# Reading an antibody interface, one trial at a time

The target is a DUF3862 domain-containing protein from *Agathobaculum faecis*; the sequence shown may be only one domain of it. The binder is an antibody Fv, made of a VH and a VL chain.

Target: MIIWLLWTSFSPFSSNIKDDGLVTLSEYNSIQNGMTYSEVIDIFGSDGENLSSVTIGDEQYHTEIYSWDGNGSLGANCNITFQGGKVVAKAQIGLE

Starting binder: VH: QVQLQQSRAELARPGASVKMSCKASGYNFKGHSIQWVKQRPGQALEWIGYISPRSGNTKNNQKFKDKATLTADKSSSTAYMQLSSLTSDDSAVYYCARRRYGFGYWGQGTTLTVSS VL: DIVLTQSPAILSVTPGDSVSLSCRASQSVDSELHWYQQRSHESPRLLITYASKLLSGIPSRFSGNGSGTDFTLNINSVETEDFGMYFCQQDDNLATTFGGGTKLEIK

The two are predicted to dock like this:
């Protein structure tokens, strides 16, 4: 459902899709809790850089933070936090 | 248009190493992972691993951990795969692909023949 | 690892027949399943992404459905250019697995 809605906006085969690997504010705003890493990088069009990885207790609490360079002001970027393989938090600075 | 151009067919002897290439054009090479896939004649596709050119990070199928080494050169927009300690089981076509919503763009394949 | 089991291994049909190809995952992959066609001596070609999304340029006689563990690729009225291999793929957390394939051949 969610990927279908985003597909019409971010299909990699659309003539209007950017393909430079920089995250836009629109792409960032499309990220929702419960998305997998694969769904996130399909939307962004690029892999993230792993900033941290920690497990406290069970694997369902395994937490990873990834960073992406962004489109916009100098140094624009975002971070996405995954727990148990699913988005639980996001933050951005300077995206446009 | 996105293109992935792979290096020419290789013939090698058992025990040798070979390094094949995948040159990307038509997009920002640093932004996207390059996937590597093996296919033996008449058989299924088998995922080897990927490299992220921006960070140099790789992830390999455990089966290929000691077989395949993945690298990338951002300045030439080229990904490389080195296969070591070759055996006849390594005779196959090797593809590179770019991932986004599945593997939408594939190279033409590099055929490796390992014969004694 | 997630195992994808495709059935049947070989499907022999006459052009004009409609067919369904099965892919079953050993555990849920939600909708993160993709379908590929591979004709003889060609690279794989992505047909369907995320179980049901048809790529631009792929004929509308192809469709996909399913979620979780059971997935189907449908070809309505098979044409001569459709013969070849079909693979499913799951792509979870950058680790990927391909199914064993179904060969679609002329009867």
């Amino acid at each position: 459902m969610i990927i279908w809605l985003l597909w019409t906006s971010f299909s990699p085969f659309s003539s209007n899709i950017k393909d430079d690997g920089l995250v836009t504010l629109s792409e960032y705003n499309s990220i929702q809790n419960g998305m997998t890493y694969s769904e996130v990088i399909d939307i962004f069009g690029s892999d993230g850089e792993n900033l941290s990885s920690v497990t406290i207790g069970d694997e369902q609490y395994h937490t990873e933070i990834y960073s992406w360079d962004g489109n916009g002001s100098l140094g624009a970027n975002c971070n996405i936090t995954f727990q148990g393989g699913k988005v639980v938090a996001k933050a951005q600075i300077g995206l446009e | 248009q996105v293109q992935l151009q792979q290096s020419r067919a290789e013939l090698a002897r058992p025990g040798a190493s070979v390094k094949m290439s995948c040159k990307a054009s038509g997009y920002n090479f640093k932004g996207h992972s390059i996937q590597w896939v093996k296919q033996r004649p008449g058989q299924a596709l088998e995922w080897i691993g990927y490299i992220s050119p921006r960070s140099g990070n790789t992830k390999n199928n455990q089966k290929f951990k000691d077989k395949a080494t993945l690298t990338a050169d951002k300045s030439s927009s080229t990904a490389y795969m080195q296969l070591s300690s070759l055996t006849s089981d390594d005779s196959a076509v090797y593809y590179c692909a770019r991932r986004r919503y599945g593997f939408g763009y594939w190279g033409q394949g590099t055929t490796l023949t390992v014969s004694s | 690892d997630i195992v994808l089991t495709q059935s049947p291994a070989i499907l022999s049909v006459t052009p004009g027949d409609s067919v369904s190809l099965s892919c079953r995952a050993s555990q849920s992959v939600d909708s993160e399943l993709h379908w590929y066609q591979q004709r003889s001596h060609e690279s794989p070609r992505l047909l369907i992404t995320y179980a049901s999304k048809l790529l631009s340029g792929i004929p509308s006689r192809f469709s996909g459905n399913g979620s979780g563990t059971d997935f189907t690729l449908n070809i309505n009225s098979v044409e001569t250019e459709d013969f070849g291999m079909y693979f499913c793929q799951q792509d979870d957390n950058l680790a990927t697995t391909f199914g064993g394939g179904t060969k679609l051949e002329i009867k």

Residues are numbered sequentially along each chain, not by an antibody scheme. Structures and outcomes alike are computed estimates of interface quality, with no experiment behind them.

The site is rich in acids. In the starting model, Arg54, Arg98 and Arg99 of VH form salt bridges with target Asp69, Asp19 and Asp42. VH Tyr101 lies against a greasy patch of target Trp7, Phe10 and Pro12. On the VL side, Asp30 pairs with target Lys86, Glu32 hydrogen-bonds to target Thr36, and Leu94 packs on target Tyr37 and Ile41.

Each trial changes the template, meaning the best design so far.

## Trial 1: VH Y27M, S52L and Y101H

Tyr27 is in CDR-H1, Ser52 in CDR-H2 and Tyr101 in CDR-H3. What happens when they become methionine, leucine and histidine?

Prediction: the variant is expected to be a weaker binder, so the template stays. Tyr101 had packed on target Trp7, Phe10, Pro12 and Asp42, with a backbone hydrogen bond to Asp42, while Tyr27 and Ser52 made only marginal contacts. The variant's pose is too uncertain to read new contacts from. A likely factor is that histidine offers neither tyrosine's full ring nor its hydroxyl, though the three changes came together.

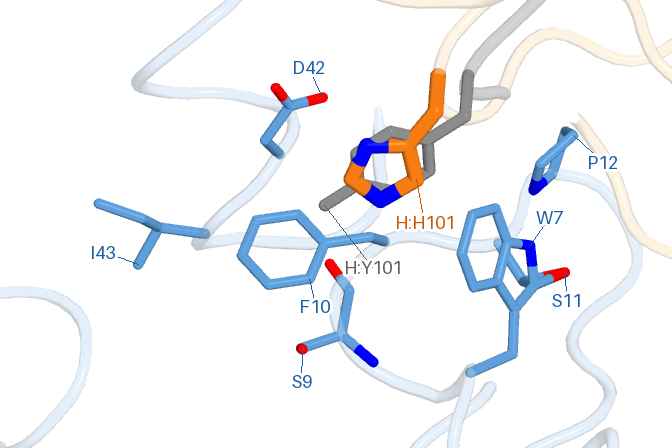
VH Y101H, drawn with target residues including Trp7, Phe10, Pro12 and Asp42. Throughout, dashed lines are the polar contacts of just the one model drawn; the description keeps to bonds found in a majority of the models.

## Trial 2: VH S52H, R98H and Y105F

Here CDR-H2 Ser52 and CDR-H3 Arg98 both become histidine, and Tyr105, also in CDR-H3, loses its hydroxyl. Does the interface tolerate this?

Prediction: it is predicted to bind worse, and the template is kept. His52 gains packing on target Asp47, but His98 no longer holds the salt bridge Arg98 made with target Asp19, and Phe105 has only a faint contact with target Phe13. Histidine is a less dependable positive charge than arginine, which may explain part of the loss.

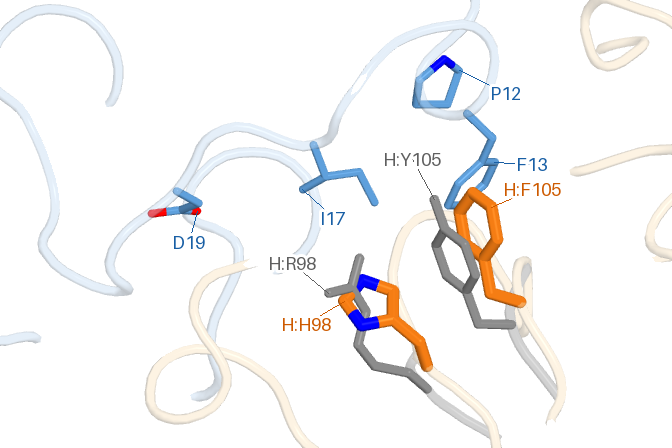
VH Y105F and R98H, drawn with target Pro12, Phe13, Ile17 and Asp19.

## Trial 3: VH R54K and S55N

Two neighbors in CDR-H2 change: arginine to lysine, keeping the charge, and serine to the larger amide asparagine. Better or worse?

Prediction: predicted affinity is higher, and this pair becomes the new template. Arg54 had a salt bridge with target Asp69; Lys54 instead hydrogen-bonds to target Ser46 and the backbone of Asp47, and packs on Asp47. Asn55, where serine had no steady contact, hydrogen-bonds to the backbone of target Gly48. The longer polar side chain at 55 probably helps, although the salt bridge from VH Arg98 to target Asp19 disappears.

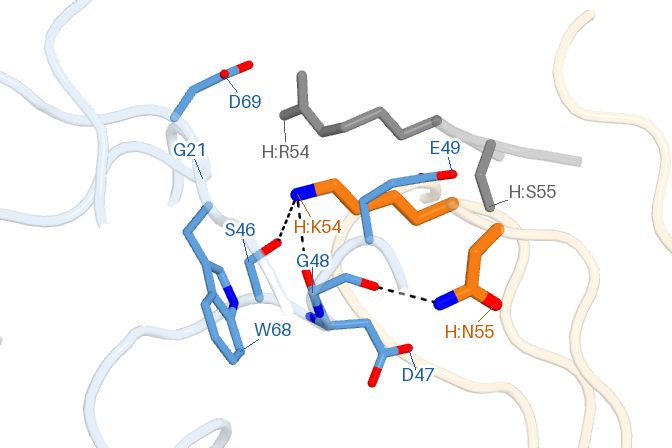
VH R54K and S55N, drawn with target residues including Ser46, Asp47, Gly48 and Asp69.

## Trial 4: VH Y27W and VL D91T

CDR-H1 Tyr27 becomes a larger aromatic, and CDR-L3 Asp91 swaps its charge for a small hydroxyl side chain. What follows?

Prediction: the modelled interaction gets weaker, and the template stands. Trp27 has no steady contact, much like Tyr27, and position 91 grazes target Ser38 before and after. VH Arg98 regains its salt bridge with target Asp19, while VH Ser52 loses a hydrogen bond to target Asp47. These mixed shifts don't clearly explain the result.

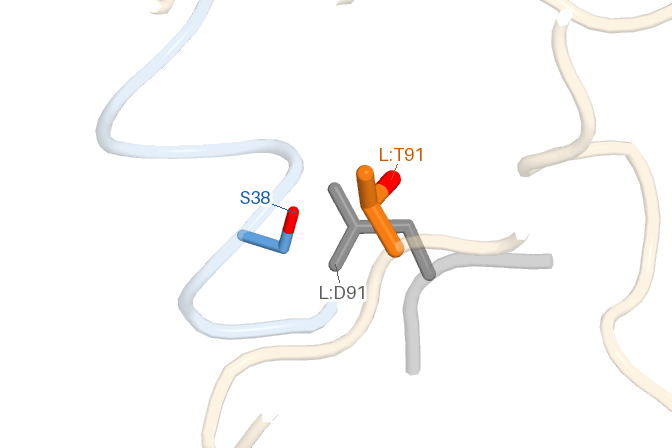
VL D91T, drawn with target Ser38.

## Trial 5: VH G31Q, S52Y and Y101V

CDR-H1 Gly31 gains a side chain, CDR-H2 Ser52 becomes a bulky aromatic, and CDR-H3 Tyr101 shrinks to valine. Can the loops absorb all three?

Prediction: the changes are predicted to destabilize the complex strongly, so the template remains. Gly31 had a backbone-to-backbone hydrogen bond with target Asp47, Ser52 hydrogen-bonded to Asp47, and Tyr101 packed on target Trp7, Pro12 and Asp42. No trustworthy pose exists for the variant. Valine lacks tyrosine's ring and hydroxyl, a plausible part of the loss, but the trial can't separate the three.

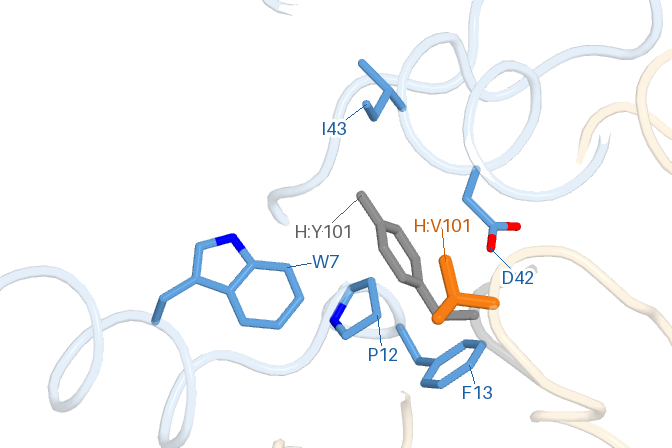
VH Y101V, laid onto the earlier design's pose, with target residues including Trp7, Pro12 and Asp42.

## Trial 6: VH G104D and VL D30R, Y50R

An acid enters CDR-H3 at 104, while CDR-L1 Asp30 and CDR-L2 Tyr50 both become arginine. How does the site respond?

Prediction: it is expected to be a much weaker binder, and the template is unchanged. Asp30 had a salt bridge with target Lys86, and Tyr50 packed on target Glu39 and hydrogen-bonded to Asp42. The variant yields no dependable pose. Arginine at 30 would set positive against positive at Lys86, a likely contributor.

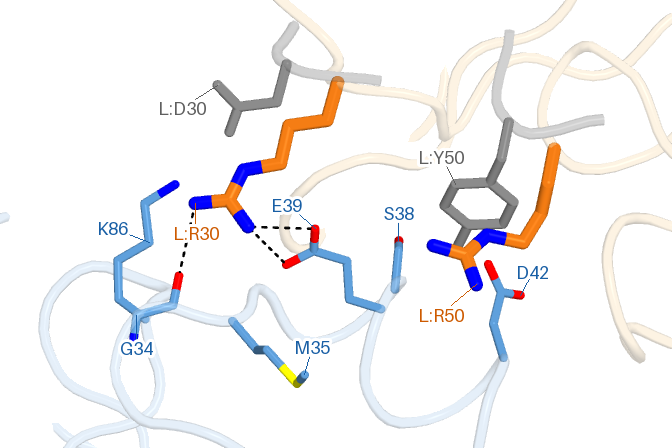
VL Y50R and D30R, drawn with target residues including Glu39, Asp42 and Lys86.

## Trial 7: VH R99K and VL L94Y

CDR-H3 Arg99 becomes lysine, with the same charge, and CDR-L3 Leu94 becomes tyrosine. Is this a gentle swap?

Prediction: predicted affinity is lower, and the template holds. Lys99 keeps the salt bridge with target Asp42 and adds a hydrogen bond to Ser38. Tyr94, however, loses leucine's packing on target Tyr37 and Ile41 and its backbone hydrogen bond to Ser38, leaving a slight touch on Gly85. The bulkier tyrosine may fit this spot poorly.

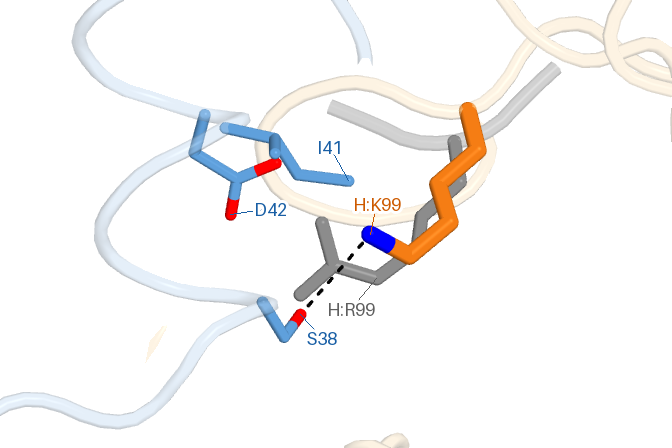
VH R99K, drawn with target Ser38, Ile41 and Asp42.

## Trial 8: VH Y101F and VL L94D

CDR-H3 Tyr101 loses only its hydroxyl, while CDR-L3 Leu94 becomes an acid. What is the effect?

Prediction: the pair is predicted to bind far worse, and the template stays. Tyr101 had packed on target Trp7, Pro12 and Asp42, and Leu94 on Tyr37 and Ile41; the variant's own contacts can't be modelled reliably. A charged aspartate is a poor substitute for leucine beside greasy neighbors, which may account for much of the drop.

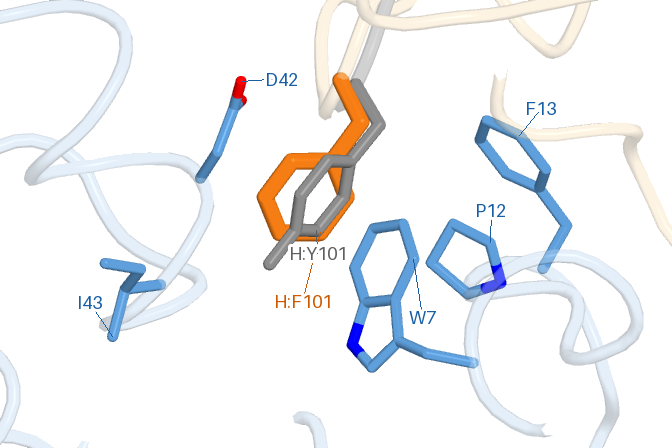
VH Y101F, laid onto the earlier design's pose, with target residues including Trp7, Pro12 and Asp42.

## Trial 9: VH K54T, Y105W and VL S56Q

CDR-H2 Lys54 becomes a short neutral threonine, CDR-H3 Tyr105 becomes tryptophan, and CDR-L2 Ser56 lengthens to glutamine. Gain or loss?

Prediction: the modelled interaction gets weaker, so the template is retained. Thr54 only brushes target Ser46 and Asp47, where lysine hydrogen-bonded to both. Trp105 packs on target Pro12 and Phe13 but gives up a hydrogen bond to the Phe13 backbone, and position 56 stays marginal. Losing lysine's reach and charge near the acids is a reasonable suspect.

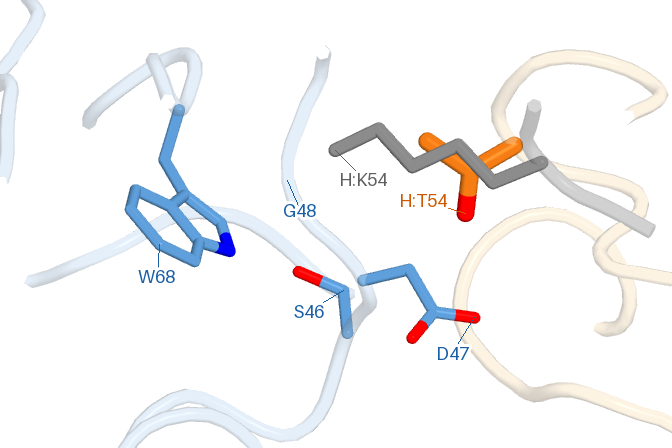
VH K54T, drawn with target Ser46, Asp47, Gly48 and Trp68.

## Trial 10: VH H32W and VL E32D, D91L

CDR-H1 His32 becomes a large aromatic, CDR-L1 Glu32 a shorter acid, and CDR-L3 Asp91 a greasy leucine. Do they work together?

Prediction: this is expected to be a stronger binder, and it becomes the new template. His32 had bonded to target Asp19 and Gly45; Trp32 keeps the bond to the Gly45 backbone and packs on Ile41, Gly45, Ser46 and Asp47. VL Asp32 hydrogen-bonds to target Thr36 and Ser38, without glutamate's unfavorable closeness to Glu39. Leu91 barely reaches Ser38, as aspartate did. The pose shifts, and VH Lys54 now has a salt bridge with target Asp69. Tryptophan's broad surface probably contributes, but credit can't be divided.

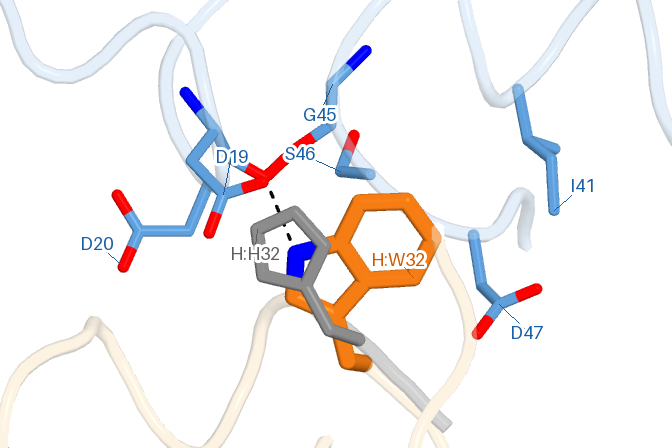
VH H32W, drawn with target residues including Ile41, Gly45, Ser46 and Asp47.

## Trial 11: VH G26R and R100S

CDR-H1 Gly26 becomes arginine, while CDR-H3 Arg100 becomes a small serine. Which way does the balance tip?

Prediction: the changes are predicted to destabilize the complex markedly, and the template is kept. Position 26 has no steady contact before or after. Arg100 had a salt bridge with target Asp19, a hydrogen bond to the Asp42 backbone and packing on Asp42; Ser100 only skims Asp42. Serine's lack of charge and length likely matters here.

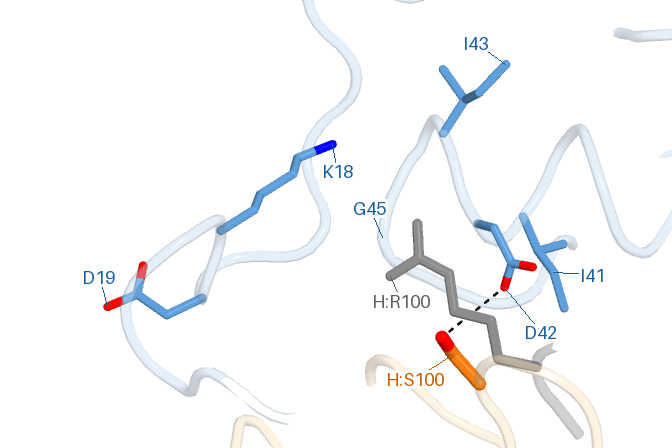
VH R100S, drawn with target residues including Asp19, Asp42 and Gly45.

## Trial 12: VH N55L and VL D30E

CDR-H2 Asn55 turns greasy, and CDR-L1 Asp30 lengthens but stays acidic. Is either change harmless?

Prediction: together they are predicted to bind far worse, and the template stays. Glu30 keeps the salt bridge with target Lys86 and also packs on it. Leu55 packs on target Glu49, but elsewhere VH Gly31 and Trp32 lose contacts with Asp47, and Arg98 loses its salt bridge with Asp19. A greasy side chain against a charged glutamate is a doubtful match, which may be part of the reason.

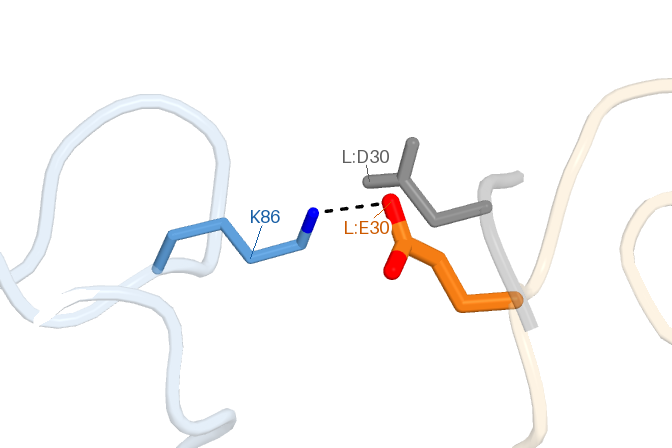
VL D30E, drawn with target Lys86.

## Trial 13: VH R98D and R99L

Two adjacent CDR-H3 arginines change, one to an acid and one to a greasy residue. What does the site make of it?

Prediction: predicted affinity is much lower, and the template is unchanged. Arg98 had a salt bridge with target Asp19; Arg99 hydrogen-bonded to Ser38 and packed on Ile41. No firm pose emerges for the variant. Aspartate at 98 would bring negative charge toward Asp19, so repulsion is a likely contributor.

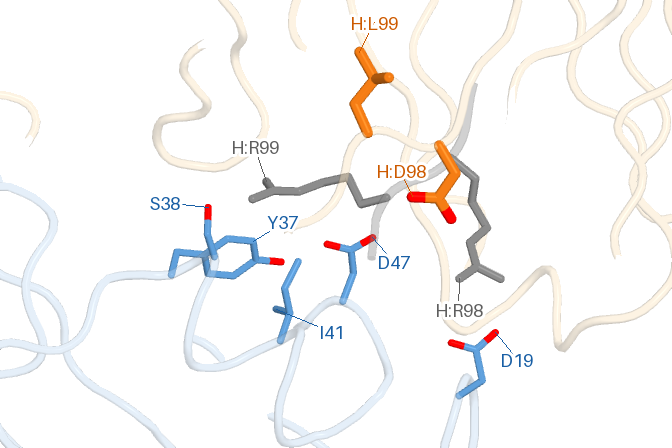
VH R99L and R98D, laid onto the earlier design's pose, with target residues including Asp19, Ser38 and Ile41.

## Trial 14: VH R99F and VL L94W

CDR-H3 Arg99 and CDR-L3 Leu94 both become large aromatics. Does extra ring surface pay?

Prediction: it is expected to be a far weaker binder, and the template holds. Arg99 had bonded to target Ser38 and packed on Ile41, while Leu94 packed on His62 in this template. The variant's contacts can't be placed with any assurance. Phenylalanine can't replace arginine's charge or hydrogen bonding, a probable part of the cost.

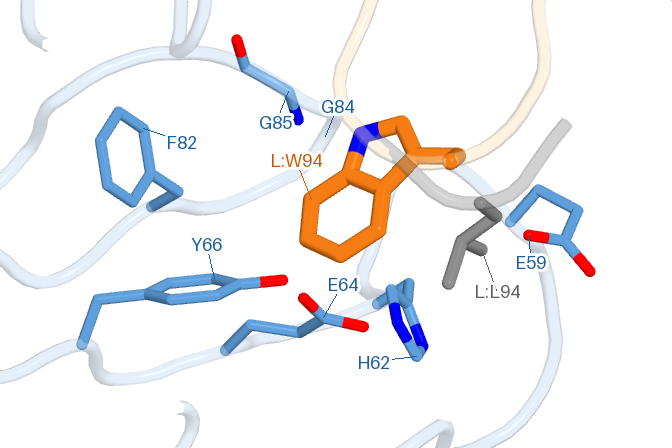
VL L94W, drawn with target residues including His62, Glu64 and Tyr66.

## Trial 15: VH Y101I and VL N93P

CDR-H3 Tyr101 becomes a branched aliphatic, and CDR-L3 Asn93 becomes proline. Can greasy contact make up for lost polarity?

Prediction: the modelled interaction gets far weaker, and the template remains. Ile101 still packs on target Asp42 but loses the backbone hydrogen bond to it. Pro93 trades a hydrogen bond to target Glu64 for packing on Tyr37 and Tyr66. VH Arg98 and Arg100 also lose contacts. Isoleucine has neither ring nor hydroxyl, which may suit position 101 poorly.

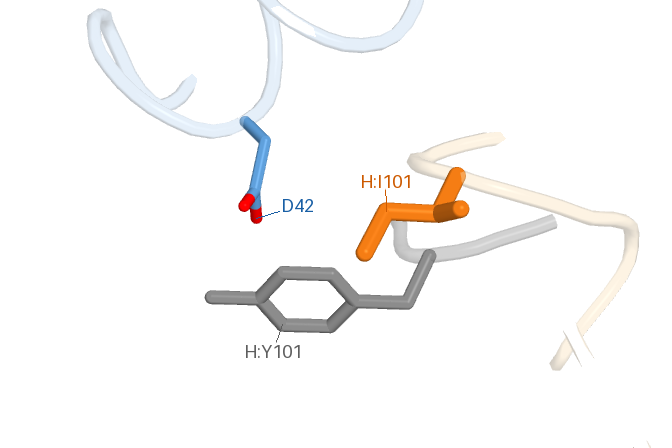
VH Y101I, drawn with target Asp42.

## Trial 16: VH K30T and VL D92F

CDR-H1 Lys30 becomes a small neutral residue, and CDR-L3 Asp92 becomes a greasy aromatic. What changes?

Prediction: the pair is predicted to stabilize the complex, and it becomes the new template. Position 30 touches nothing steadily in either version. Asp92 also had no steady contact, but Phe92 packs on target Thr36, Gly85 and Lys86, and VL Leu91 gains a backbone hydrogen bond to Ser38. The new aromatic surface is the likelier source of the gain, even though VH Arg98 loses its salt bridge with Asp19.

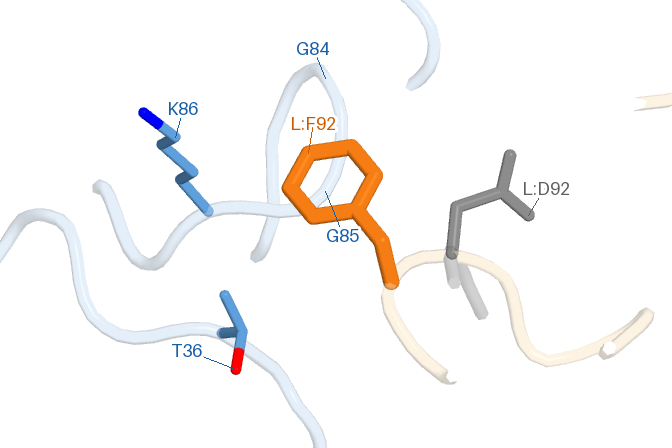
VL D92F, drawn with target Thr36, Gly84, Gly85 and Lys86.

## Trial 17: VL S31R, L55I and A95R

CDR-L1 Ser31 and CDR-L3 Ala95 become arginine, and CDR-L2 Leu55 becomes its isomer isoleucine. Does the target notice?

Prediction: predicted affinity is essentially unchanged, and the template stays. None of the three positions has a steady target contact before or after, which probably explains the flat result.

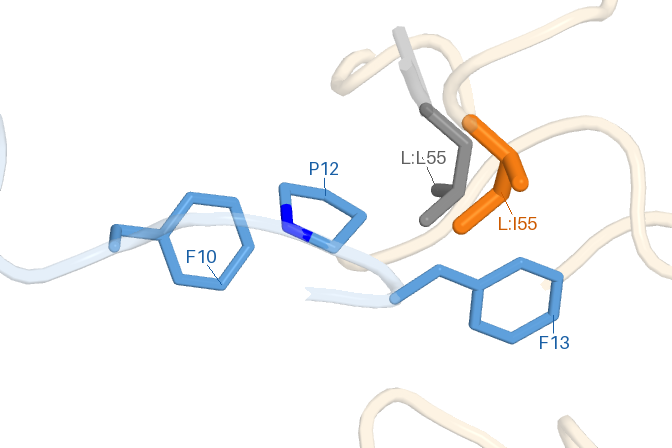
VL L55I, drawn with target Phe10, Pro12 and Phe13.

## The final design

The overall best is the template from trial 16. It carries K30T, H32W, R54K and S55N in VH, and E32D, D91L and D92F in VL, and is predicted to bind far better than the starting design.

Final binder: VH: QVQLQQSRAELARPGASVKMSCKASGYNFTGWSIQWVKQRPGQALEWIGYISPKNGNTKNNQKFKDKATLTADKSSSTAYMQLSSLTSDDSAVYYCARRRYGFGYWGQGTTLTVSS VL: DIVLTQSPAILSVTPGDSVSLSCRASQSVDSDLHWYQQRSHESPRLLITYASKLLSGIPSRFSGNGSGTDFTLNINSVETEDFGMYFCQQLFNLATTFGGGTKLEIK

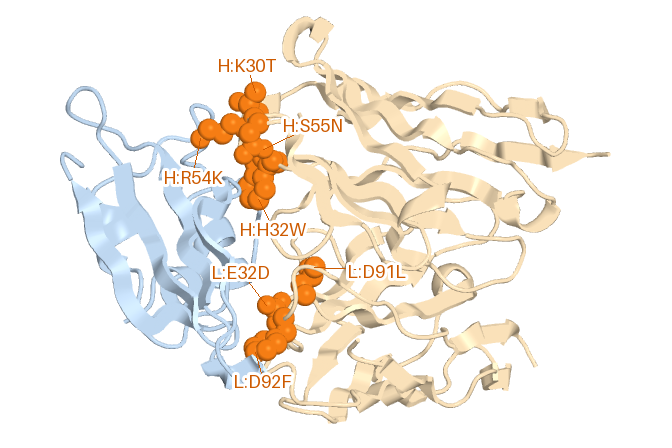
The whole final complex, with the target pale blue, the binder pale orange, and the side chains that differ from the start as orange spheres.

## What this target wants from a binder

The predictions favor positive charge from VH toward the target's acids. Arg100 bonds to Asp42, and Lys54 forms a salt bridge with Asp69; the neutral replacements tried at both positions sit in weaker-ranked variants. At 99, arginine is favored: phenylalanine and leucine fall in far weaker variants, and even lysine, which kept its contacts, came in a losing pair. The Arg98 salt bridge looks less essential, since it is absent from the final model, but histidine and aspartate there both accompanied losses.

VH position 32 favors a broad aromatic over Ile41 and Gly45 to Asp47, and position 55 a polar side chain rather than leucine. Tyr101 is best left alone: histidine, valine, phenylalanine and isoleucine all appear in losing variants, though never by themselves.

In VL, an acid at 30 suits Lys86, and arginine there is best avoided. Aspartate at 32 suits Thr36 and Ser38, and an aromatic at 92 covers Thr36, Gly85 and Lys86. Leucine at 94 is favored over tyrosine, tryptophan or aspartate, and Tyr50 over arginine.

Nearly every trial combined changes, so these are preferences to test, not settled rules.